User: The target is a Gfo/Idh/MocA family protein from Tetragenococcus koreensis.

Target sequence: MRNYQWGIIGTGDIAHQFVSQFKNNQSSISGVAARNFEKTKAFAQEYSIPSAYETVEELLDNPEIDMVYVAVPNNIHHYYITKSLQKGKHVLCGMCQIF

Starting antibody Fv, each chain numbered sequentially: VH: EVQLQESGPSLVKPSQTLSLTCSVTGDSVTSGHSSWIRKFPGNKLEYMGYIDDEGDTYYHPSLKSRISITRDTSKNQYYLQLNSVTTEDTATYYCARYPLKYWGQGTSVTVSS VL: DIVLTQSPATLSVTPGDSVSLSCRASQSIVRYLHWYQQKSHESPRLLIKYASQLASGIPSRFSGSGSGTDFTLSINSVETEDFGMYFCQQSWEKPKTFGGGTKLEIK

Modelled complex:
Amino acid sequence: MRNYQWGIIGTGDIAHQFVSQFKNNQSSISGVAARNFEKTKAFAQEYSIPSAYETVEELLDNPEIDMVYVAVPNNIHHYYITKSLQKGKHVLCGMCQIF
Amino acid sequence: EVQLQESGPSLVKPSQTLSLTCSVTGDSVTSGHSSWIRKFPGNKLEYMGYIDDEGDTYYHPSLKSRISITRDTSKNQYYLQLNSVTTEDTATYYCARYPLKYWGQGTSVTVSS
Amino acid sequence: DIVLTQSPATLSVTPGDSVSLSCRASQSIVRYLHWYQQKSHESPRLLIKYASQLASGIPSRFSGSGSGTDFTLSINSVETEDFGMYFCQQSWEKPKTFGGGTKLEIK
Repeated sequence: MRNYQWGIIGTGDIAHQFVSQFKNNQSSISGVAARNFEKTKAFAQEYSIPSAYETVEELLDNPEIDMVYVAVPNNIHHYYITKSLQKGKHVLCGMCQIF
Repeated sequence: EVQLQESGPSLVKPSQTLSLTCSVTGDSVTSGHSSWIRKFPGNKLEYMGYIDDEGDTYYHPSLKSRISITRDTSKNQYYLQLNSVTTEDTATYYCARYPLKYWGQGTSVTVSS
Repeated sequence: DIVLTQSPATLSVTPGDSVSLSCRASQSIVRYLHWYQQKSHESPRLLIKYASQLASGIPSRFSGSGSGTDFTLSINSVETEDFGMYFCQQSWEKPKTFGGGTKLEIK
């Protein structure tokens, strides 16, 4: 039985909070994607995340990723939540608020 | 299924502008990266640049002064414009997306007087 | 610019043979190395991404390995449809660059 694998969408403060507090021996973080690839690579290196994806679509296309943490601002999080659900991922949203 | 198709002239005269269109079906042109790649005679490939999901562009530094990549979301197309062409721009031009999961069939462009 | 050097330039093999193709980067690109196949009169096809991740729809006889500067594409039991050109490409730093290619041909 394999660990649940998380993908992170976004590299802002909420993403840092989630990843830095991640303590789960039944789960691992295997990928991250965000708009700025240089920042995404730095984020992956900081937290020892195996893969920084150049696009969110590449992250979502990985069948080994089970769960996605959406850590982007409200004005774009609906798009990424919808895309993640369409790819069969469980979704947790770190910045789900109206306005 | 995602499909890409290049269209445009096959012959362009030196100093003119090369204009190519990539028509996209099966996905939105605003999803992922939309790129242009060219293959020179002799099998050398060059990553020319891309336009991302928010409309921001990246261009190869050697082309930066004369390249433009744009898109039209209502037609679900994106475009390459290469100004001031020379015979050294003779190549097969490909559109590719995702960044490079989906490829068009390629279009051969000759720059000749 | 990061230079990718592919070797050998040409590999001549019989179907059923297993082969390895090399791609060496001029500086570390971590695992940001991708492999493509291009057969005659066809567009490139993505085989391997991020050094070792098999692209969707690609047969399991293809595999990738390596990190840093040295990368390998392996084909176990080459089939007749596998002959053609193979290119590596890096996405670690801009400009993104391709290797010069390896031609896999029938002996």

Reply: All structures and changes in binding here are predictions, not measurements.

User: Do light Y to R at position 32 and S to H at position 56 strengthen binding?

Reply: No, predicted binding gets far weaker. Light Y32 packs against target F37, K41 and A52 and hydrogen-bonds to the A52 backbone, while light S56 has no steady contact. The mutant cannot be placed confidently; an arginine near target K41 may be repelled.

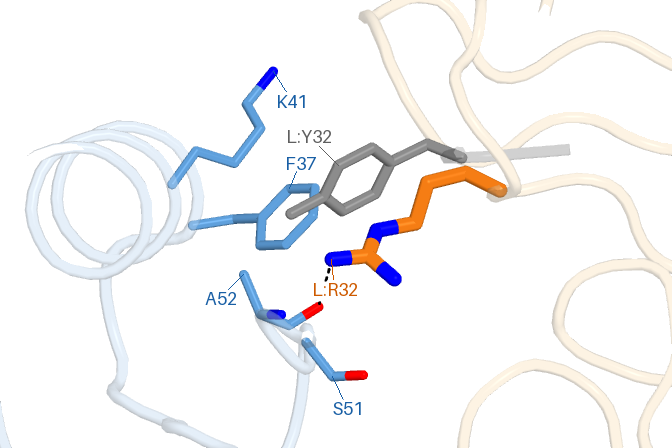
Light Y to R at position 32 near target F37, K41 and A52, with the old side chain gray, the new orange and target residues blue. Only one of the repeated predictions is pictured each time, with dashes for its possible hydrogen bonds; the discussion ignores those that don't recur across predictions.

User: Do heavy Y to R at position 50 and light Y to L at position 50 make the binder less effective?

Reply: No, it is predicted to be more effective, and becomes the template. Light L50 still rests on target Y53 but gives up contact with E54 and E58, and heavy R50 has no steady partner. Light Q53 gains a hydrogen bond to target S51, though the contacts hardly explain the improvement.

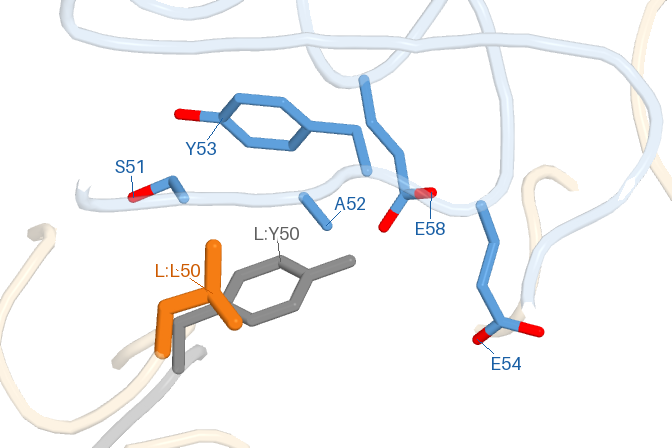
Light Y to L at position 50, with target Y53, E54 and E58.

User: With heavy S to V at position 31, heavy Y to N at position 98 and light Q to Y at position 53, is binding stronger or weaker?

Reply: Neither, it is predicted to be on par with the template, which stays. Heavy N98 loses the tyrosine's contacts with target T55, E57 and E58 but still hydrogen-bonds to D61. Light Y53 loses its hydrogen bonds. New contacts may compensate: heavy V31 packs on target Y79, and heavy D53 pairs with target R35.

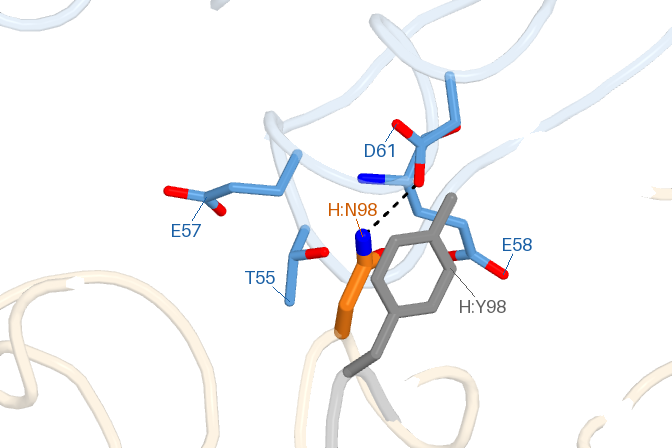
Heavy Y to N at position 98, with target T55, E57, E58 and D61.

User: How would light L to Y at position 50 and Q to I at position 53 change engagement?

Reply: They weaken predicted engagement. The restored tyrosine again reaches target E58, but isoleucine cannot make the glutamine's hydrogen bonds to target S51 and Y53, which may be the greater cost.

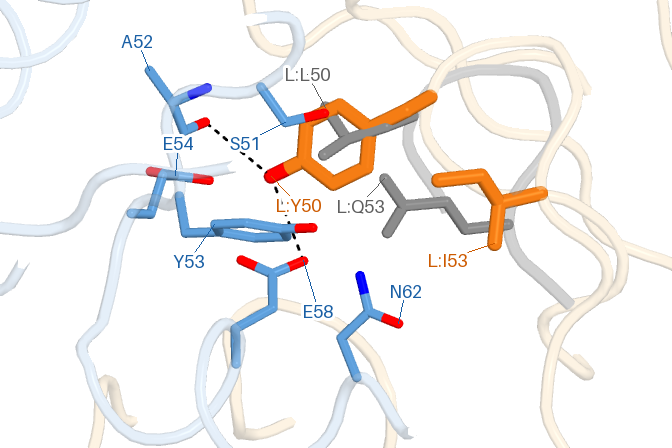
Light L to Y at position 50 and Q to I at position 53, with target S51, Y53 and E58.

User: Does Y to F at both heavy position 98 and light position 32 strengthen binding?

Reply: No, modelled binding gets weaker. Both rings still pack, but without their hydroxyls, heavy F98 loses hydrogen bonds to target D61 and the E57 backbone, and light F32 loses its bond to the target A52 backbone. Either loss could matter.

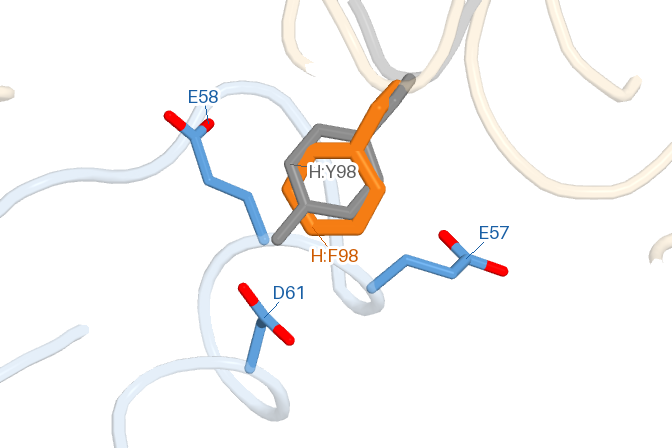
Heavy Y to F at position 98, with target E57, E58 and D61.

User: Do light Q to I at position 53 and S to A at position 91 make the binder less effective?

Reply: Yes, less effective in the prediction. Light position 91 only grazes the target either way, while light I53 again forfeits hydrogen bonds. Target D61 also trades its bond with heavy Y98 for a salt bridge with light K49. Both weaker isoleucine mutants suggest that light position 53 prefers a polar group.

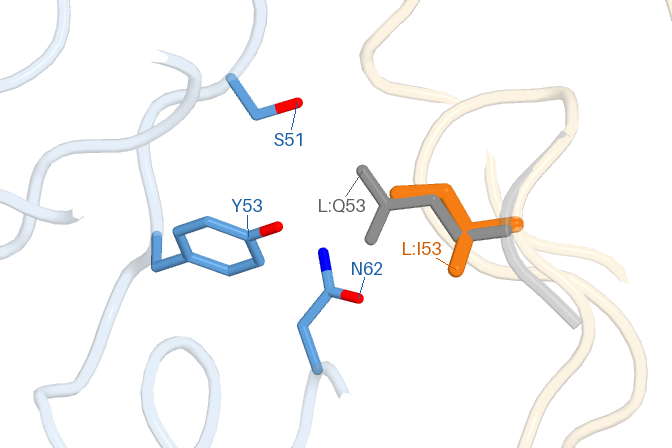
Light Q to I at position 53, with target S51, Y53 and N62.

User: Is the mutant with light Y to V at position 32 and K to S at position 96 stronger or weaker?

Reply: Far weaker by prediction, with no reliable placement. Valine's side chain cannot hydrogen-bond to target A52, and serine cannot replace the salt bridge from light K96 to target E54. Their effects cannot be separated.

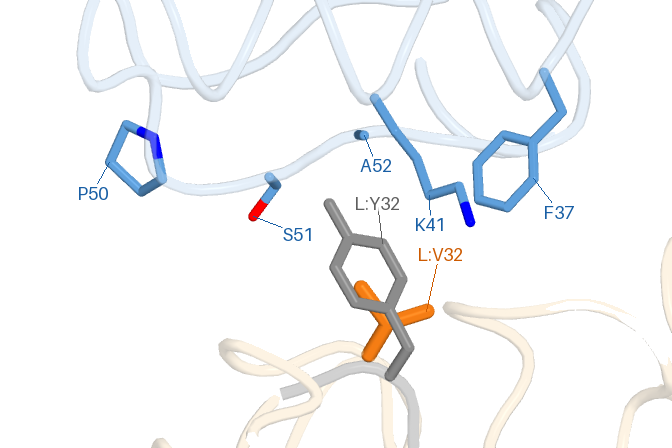
Light Y to V at position 32, with target F37, K41 and A52.

User: How would heavy S to T at position 31 and light Y to F at position 32 change engagement?

Reply: They are expected to weaken it. Heavy T31 loses the serine's hydrogen bond to target E57. Light F32 again packs without bonding to the target A52 backbone, suggesting that the ring alone is insufficient.

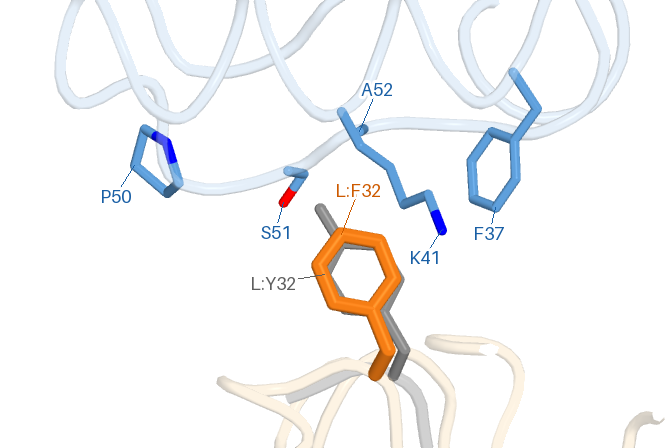
Light Y to F at position 32, with target F37, K41 and A52.

User: Do heavy S to W at position 31, heavy P to F at position 99 and light Q to Y at position 53 strengthen binding?

Reply: No, computed binding gets far weaker, and no dependable complex emerges. Light Y53 was tolerated earlier, so suspicion falls on the heavy changes. Heavy P99 sits against target E54 and E58, where a large ring may not fit.

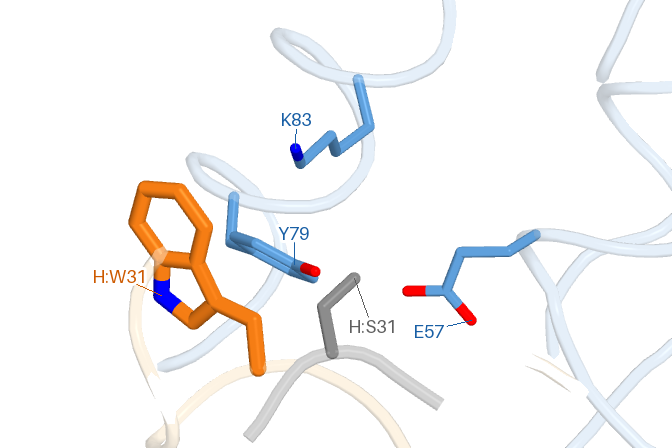
Heavy S to W at position 31, with target E57, Y79 and K83.

User: Do heavy H to Q at position 33 and P to R at position 99 make the binder less effective?

Reply: Yes, far less effective as modelled, with its placement uncertain. Heavy H33 normally packs on target T55. Arginine might seem suited to target E54 and E58, but proline's compactness and rigidity may matter more, though neither change is tested alone.

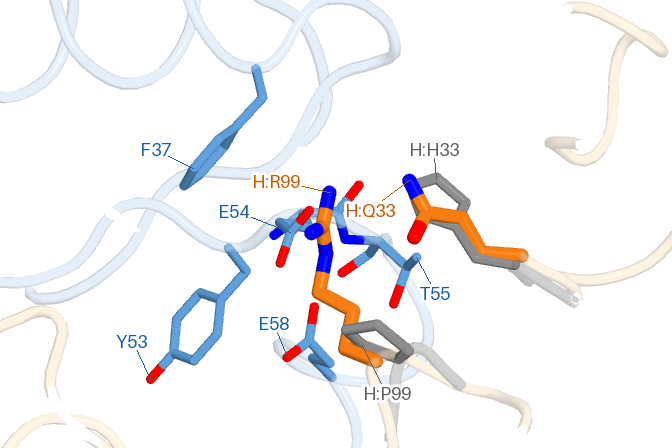
Heavy P to R at position 99 and H to Q at position 33, laid onto the template's pose near target E54, T55 and E58.

User: Is the mutant with heavy S to R at position 31 and light K to R at position 49 stronger or weaker?

Reply: Neither, the prediction is about level, so the template stays. Heavy R31 exchanges a hydrogen bond to target E57 for bonding and packing with Y79. Light R49, in the framework, preserves the lysine's salt bridge to target E58.

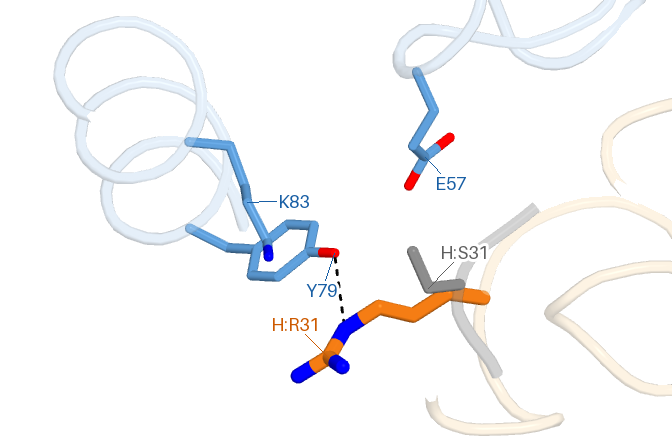
Heavy S to R at position 31, with target E57, Y79 and K83.

User: How would heavy Y to N at position 98 and light K to R at position 49 change engagement?

Reply: They strengthen predicted engagement, giving a new template. Heavy N98 keeps only its packing on target E57, while light R49 now bridges target E58 and D61, and heavy D27 pairs with target K83. Both changes appeared separately in level mutants, so they may cooperate, the smaller residue leaving room for arginine.

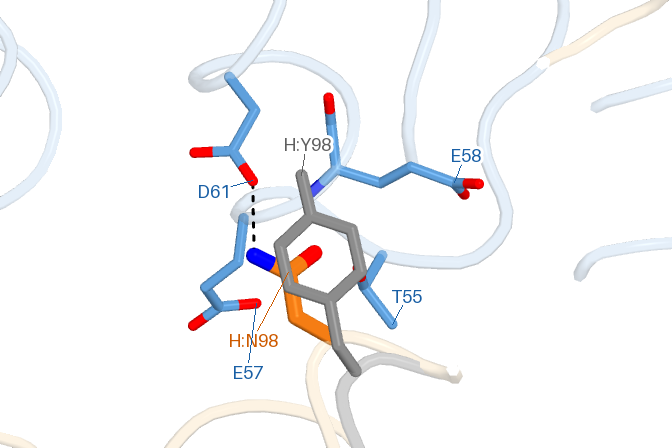
Heavy Y to N at position 98, with target T55, E57, E58 and D61.

User: Do heavy S to N at position 31, light Y to N at position 32 and light L to Y at position 50 strengthen binding?

Reply: Yes, predicted binding strengthens, and this becomes the template. Light N32 sheds the ring's packing yet keeps the target A52 backbone bond, the reverse of phenylalanine. Light Y50 hydrogen-bonds to target E58 and the E54 backbone, heavy N31 to target Y79, and light Q53 to target N62. The salt bridges to target E58 and K83 lapse. No single change can take the credit.

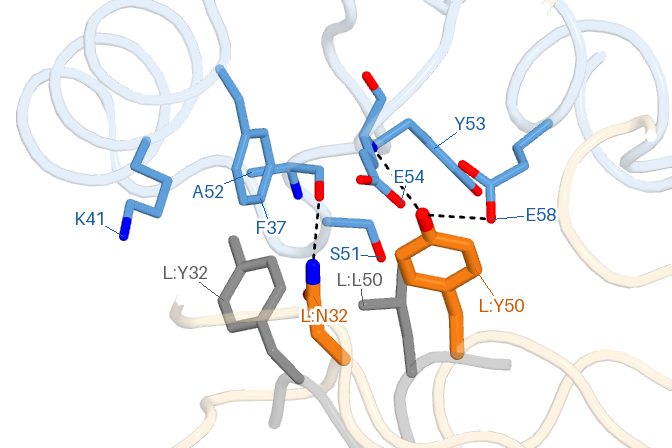
Light L to Y at position 50 and Y to N at position 32, with target F37, A52, Y53, E54 and E58.

User: Do heavy G to I at position 32, light R to W at position 31 and light R to E at position 49 make the binder less effective?

Reply: Yes, it is predicted to be far less effective. Light E49 loses contact with target E58 and D61, plausibly through charge repulsion. Heavy I32 packs on target E57, but light W31 only brushes target P50, and heavy-chain links to target R35 and Y79 disappear.

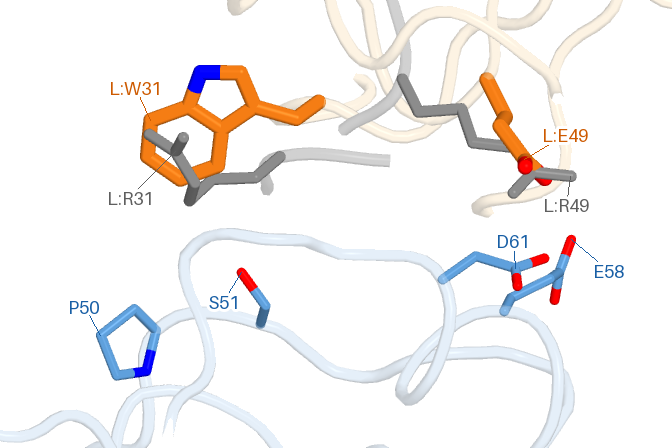
Light R to W at position 31 and R to E at position 49, with target P50, E58 and D61.

User: Is the mutant with heavy G to E at position 32 and K to Y at position 101 stronger or weaker?

Reply: Weaker in the prediction. Heavy Y101 loses the lysine's salt bridge to target D61, and heavy E32 finds no partner near target E57. Both changes probably suit this acidic surface poorly.

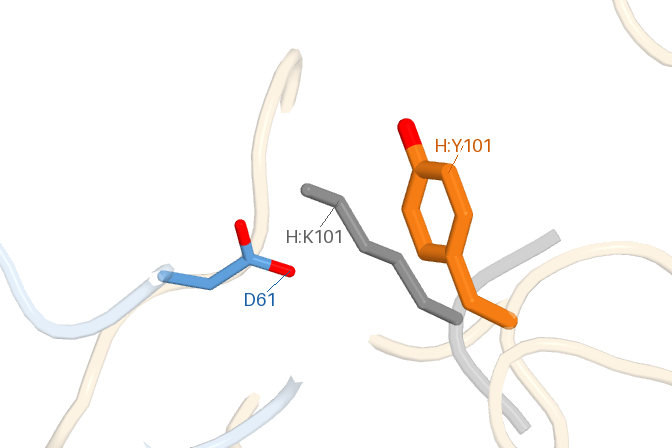
Heavy K to Y at position 101, with target D61.

User: How would heavy G to S at position 32 and H to L at position 33 change engagement?

Reply: They leave predicted engagement about unchanged, so neither is kept. Heavy L33 packs on target T55 as histidine does. Heavy S32 gains a hydrogen bond to target E57, perhaps offsetting the one heavy N31 loses to target Y79.

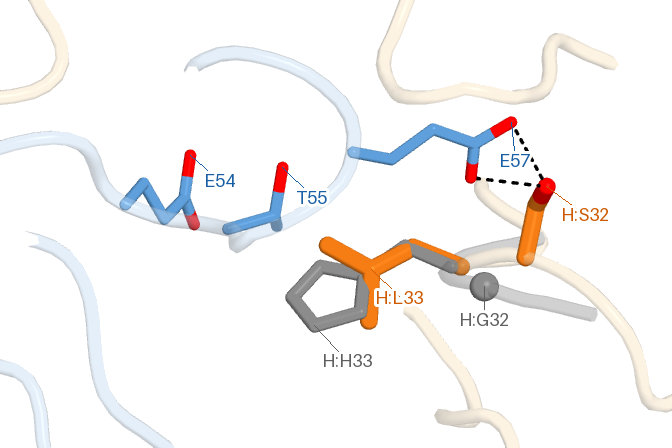
Heavy H to L at position 33 and G to S at position 32, with target E54, T55 and E57.

User: Do heavy D to R at position 52 and D to S at position 56 strengthen binding?

Reply: No, modelled binding stays about the same, and the template stands. Both aspartates' salt bridges to target R35 vanish, and heavy R52 bonds to its backbone despite the like charge. Those bridges appear dispensable.

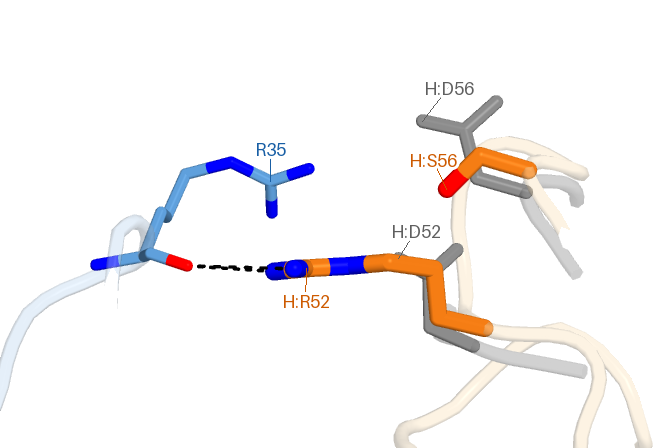
Heavy D to R at position 52 and D to S at position 56, with target R35.

User: Which design is best overall, and what does this target want?

Reply: The best carries heavy N31, R50 and N98 with light N32 and R49, and light position 50 is back to tyrosine. It is predicted to bind far better than the start, with a confidently modelled interface.

Final sequence: VH: EVQLQESGPSLVKPSQTLSLTCSVTGDSVTNGHSSWIRKFPGNKLEYMGRIDDEGDTYYHPSLKSRISITRDTSKNQYYLQLNSVTTEDTATYYCARNPLKYWGQGTSVTVSS VL: DIVLTQSPATLSVTPGDSVSLSCRASQSIVRNLHWYQQKSHESPRLLIRYASQLASGIPSRFSGSGSGTDFTLSINSVETEDFGMYFCQQSWEKPKTFGGGTKLEIK

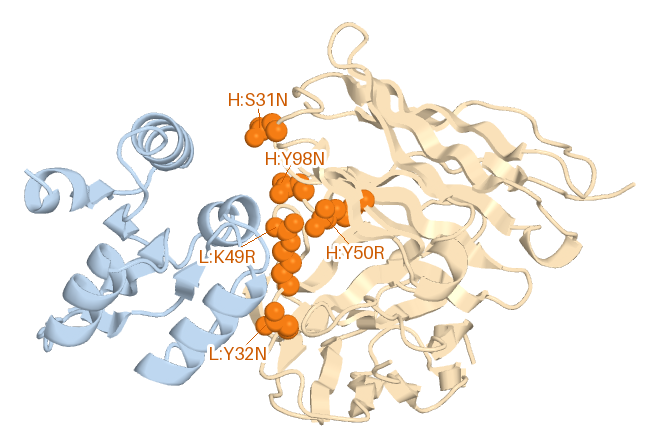
The final complex, with the target pale blue, the binder pale orange and side chains differing from the start as orange spheres.

The predictions favor positive side chains facing the target's acidic patch: light R49 and heavy K101 at D61, and light K96 at E54. They favor hydrogen bonding to the target A52 backbone from asparagine or tyrosine at light position 32, and a polar residue at light position 53. Light Y50 fits against target Y53 and E58, though leucine also serves. Heavy position 99 appears to want proline, and heavy position 98 favors asparagine alongside light R49.

Heavy positions 31, 52 and 56 look more forgiving. The predictions, all from combined changes, argue against acids near target E57, E58 and D61, bulk at heavy position 99, and nonpolar replacements at light positions 32 and 53.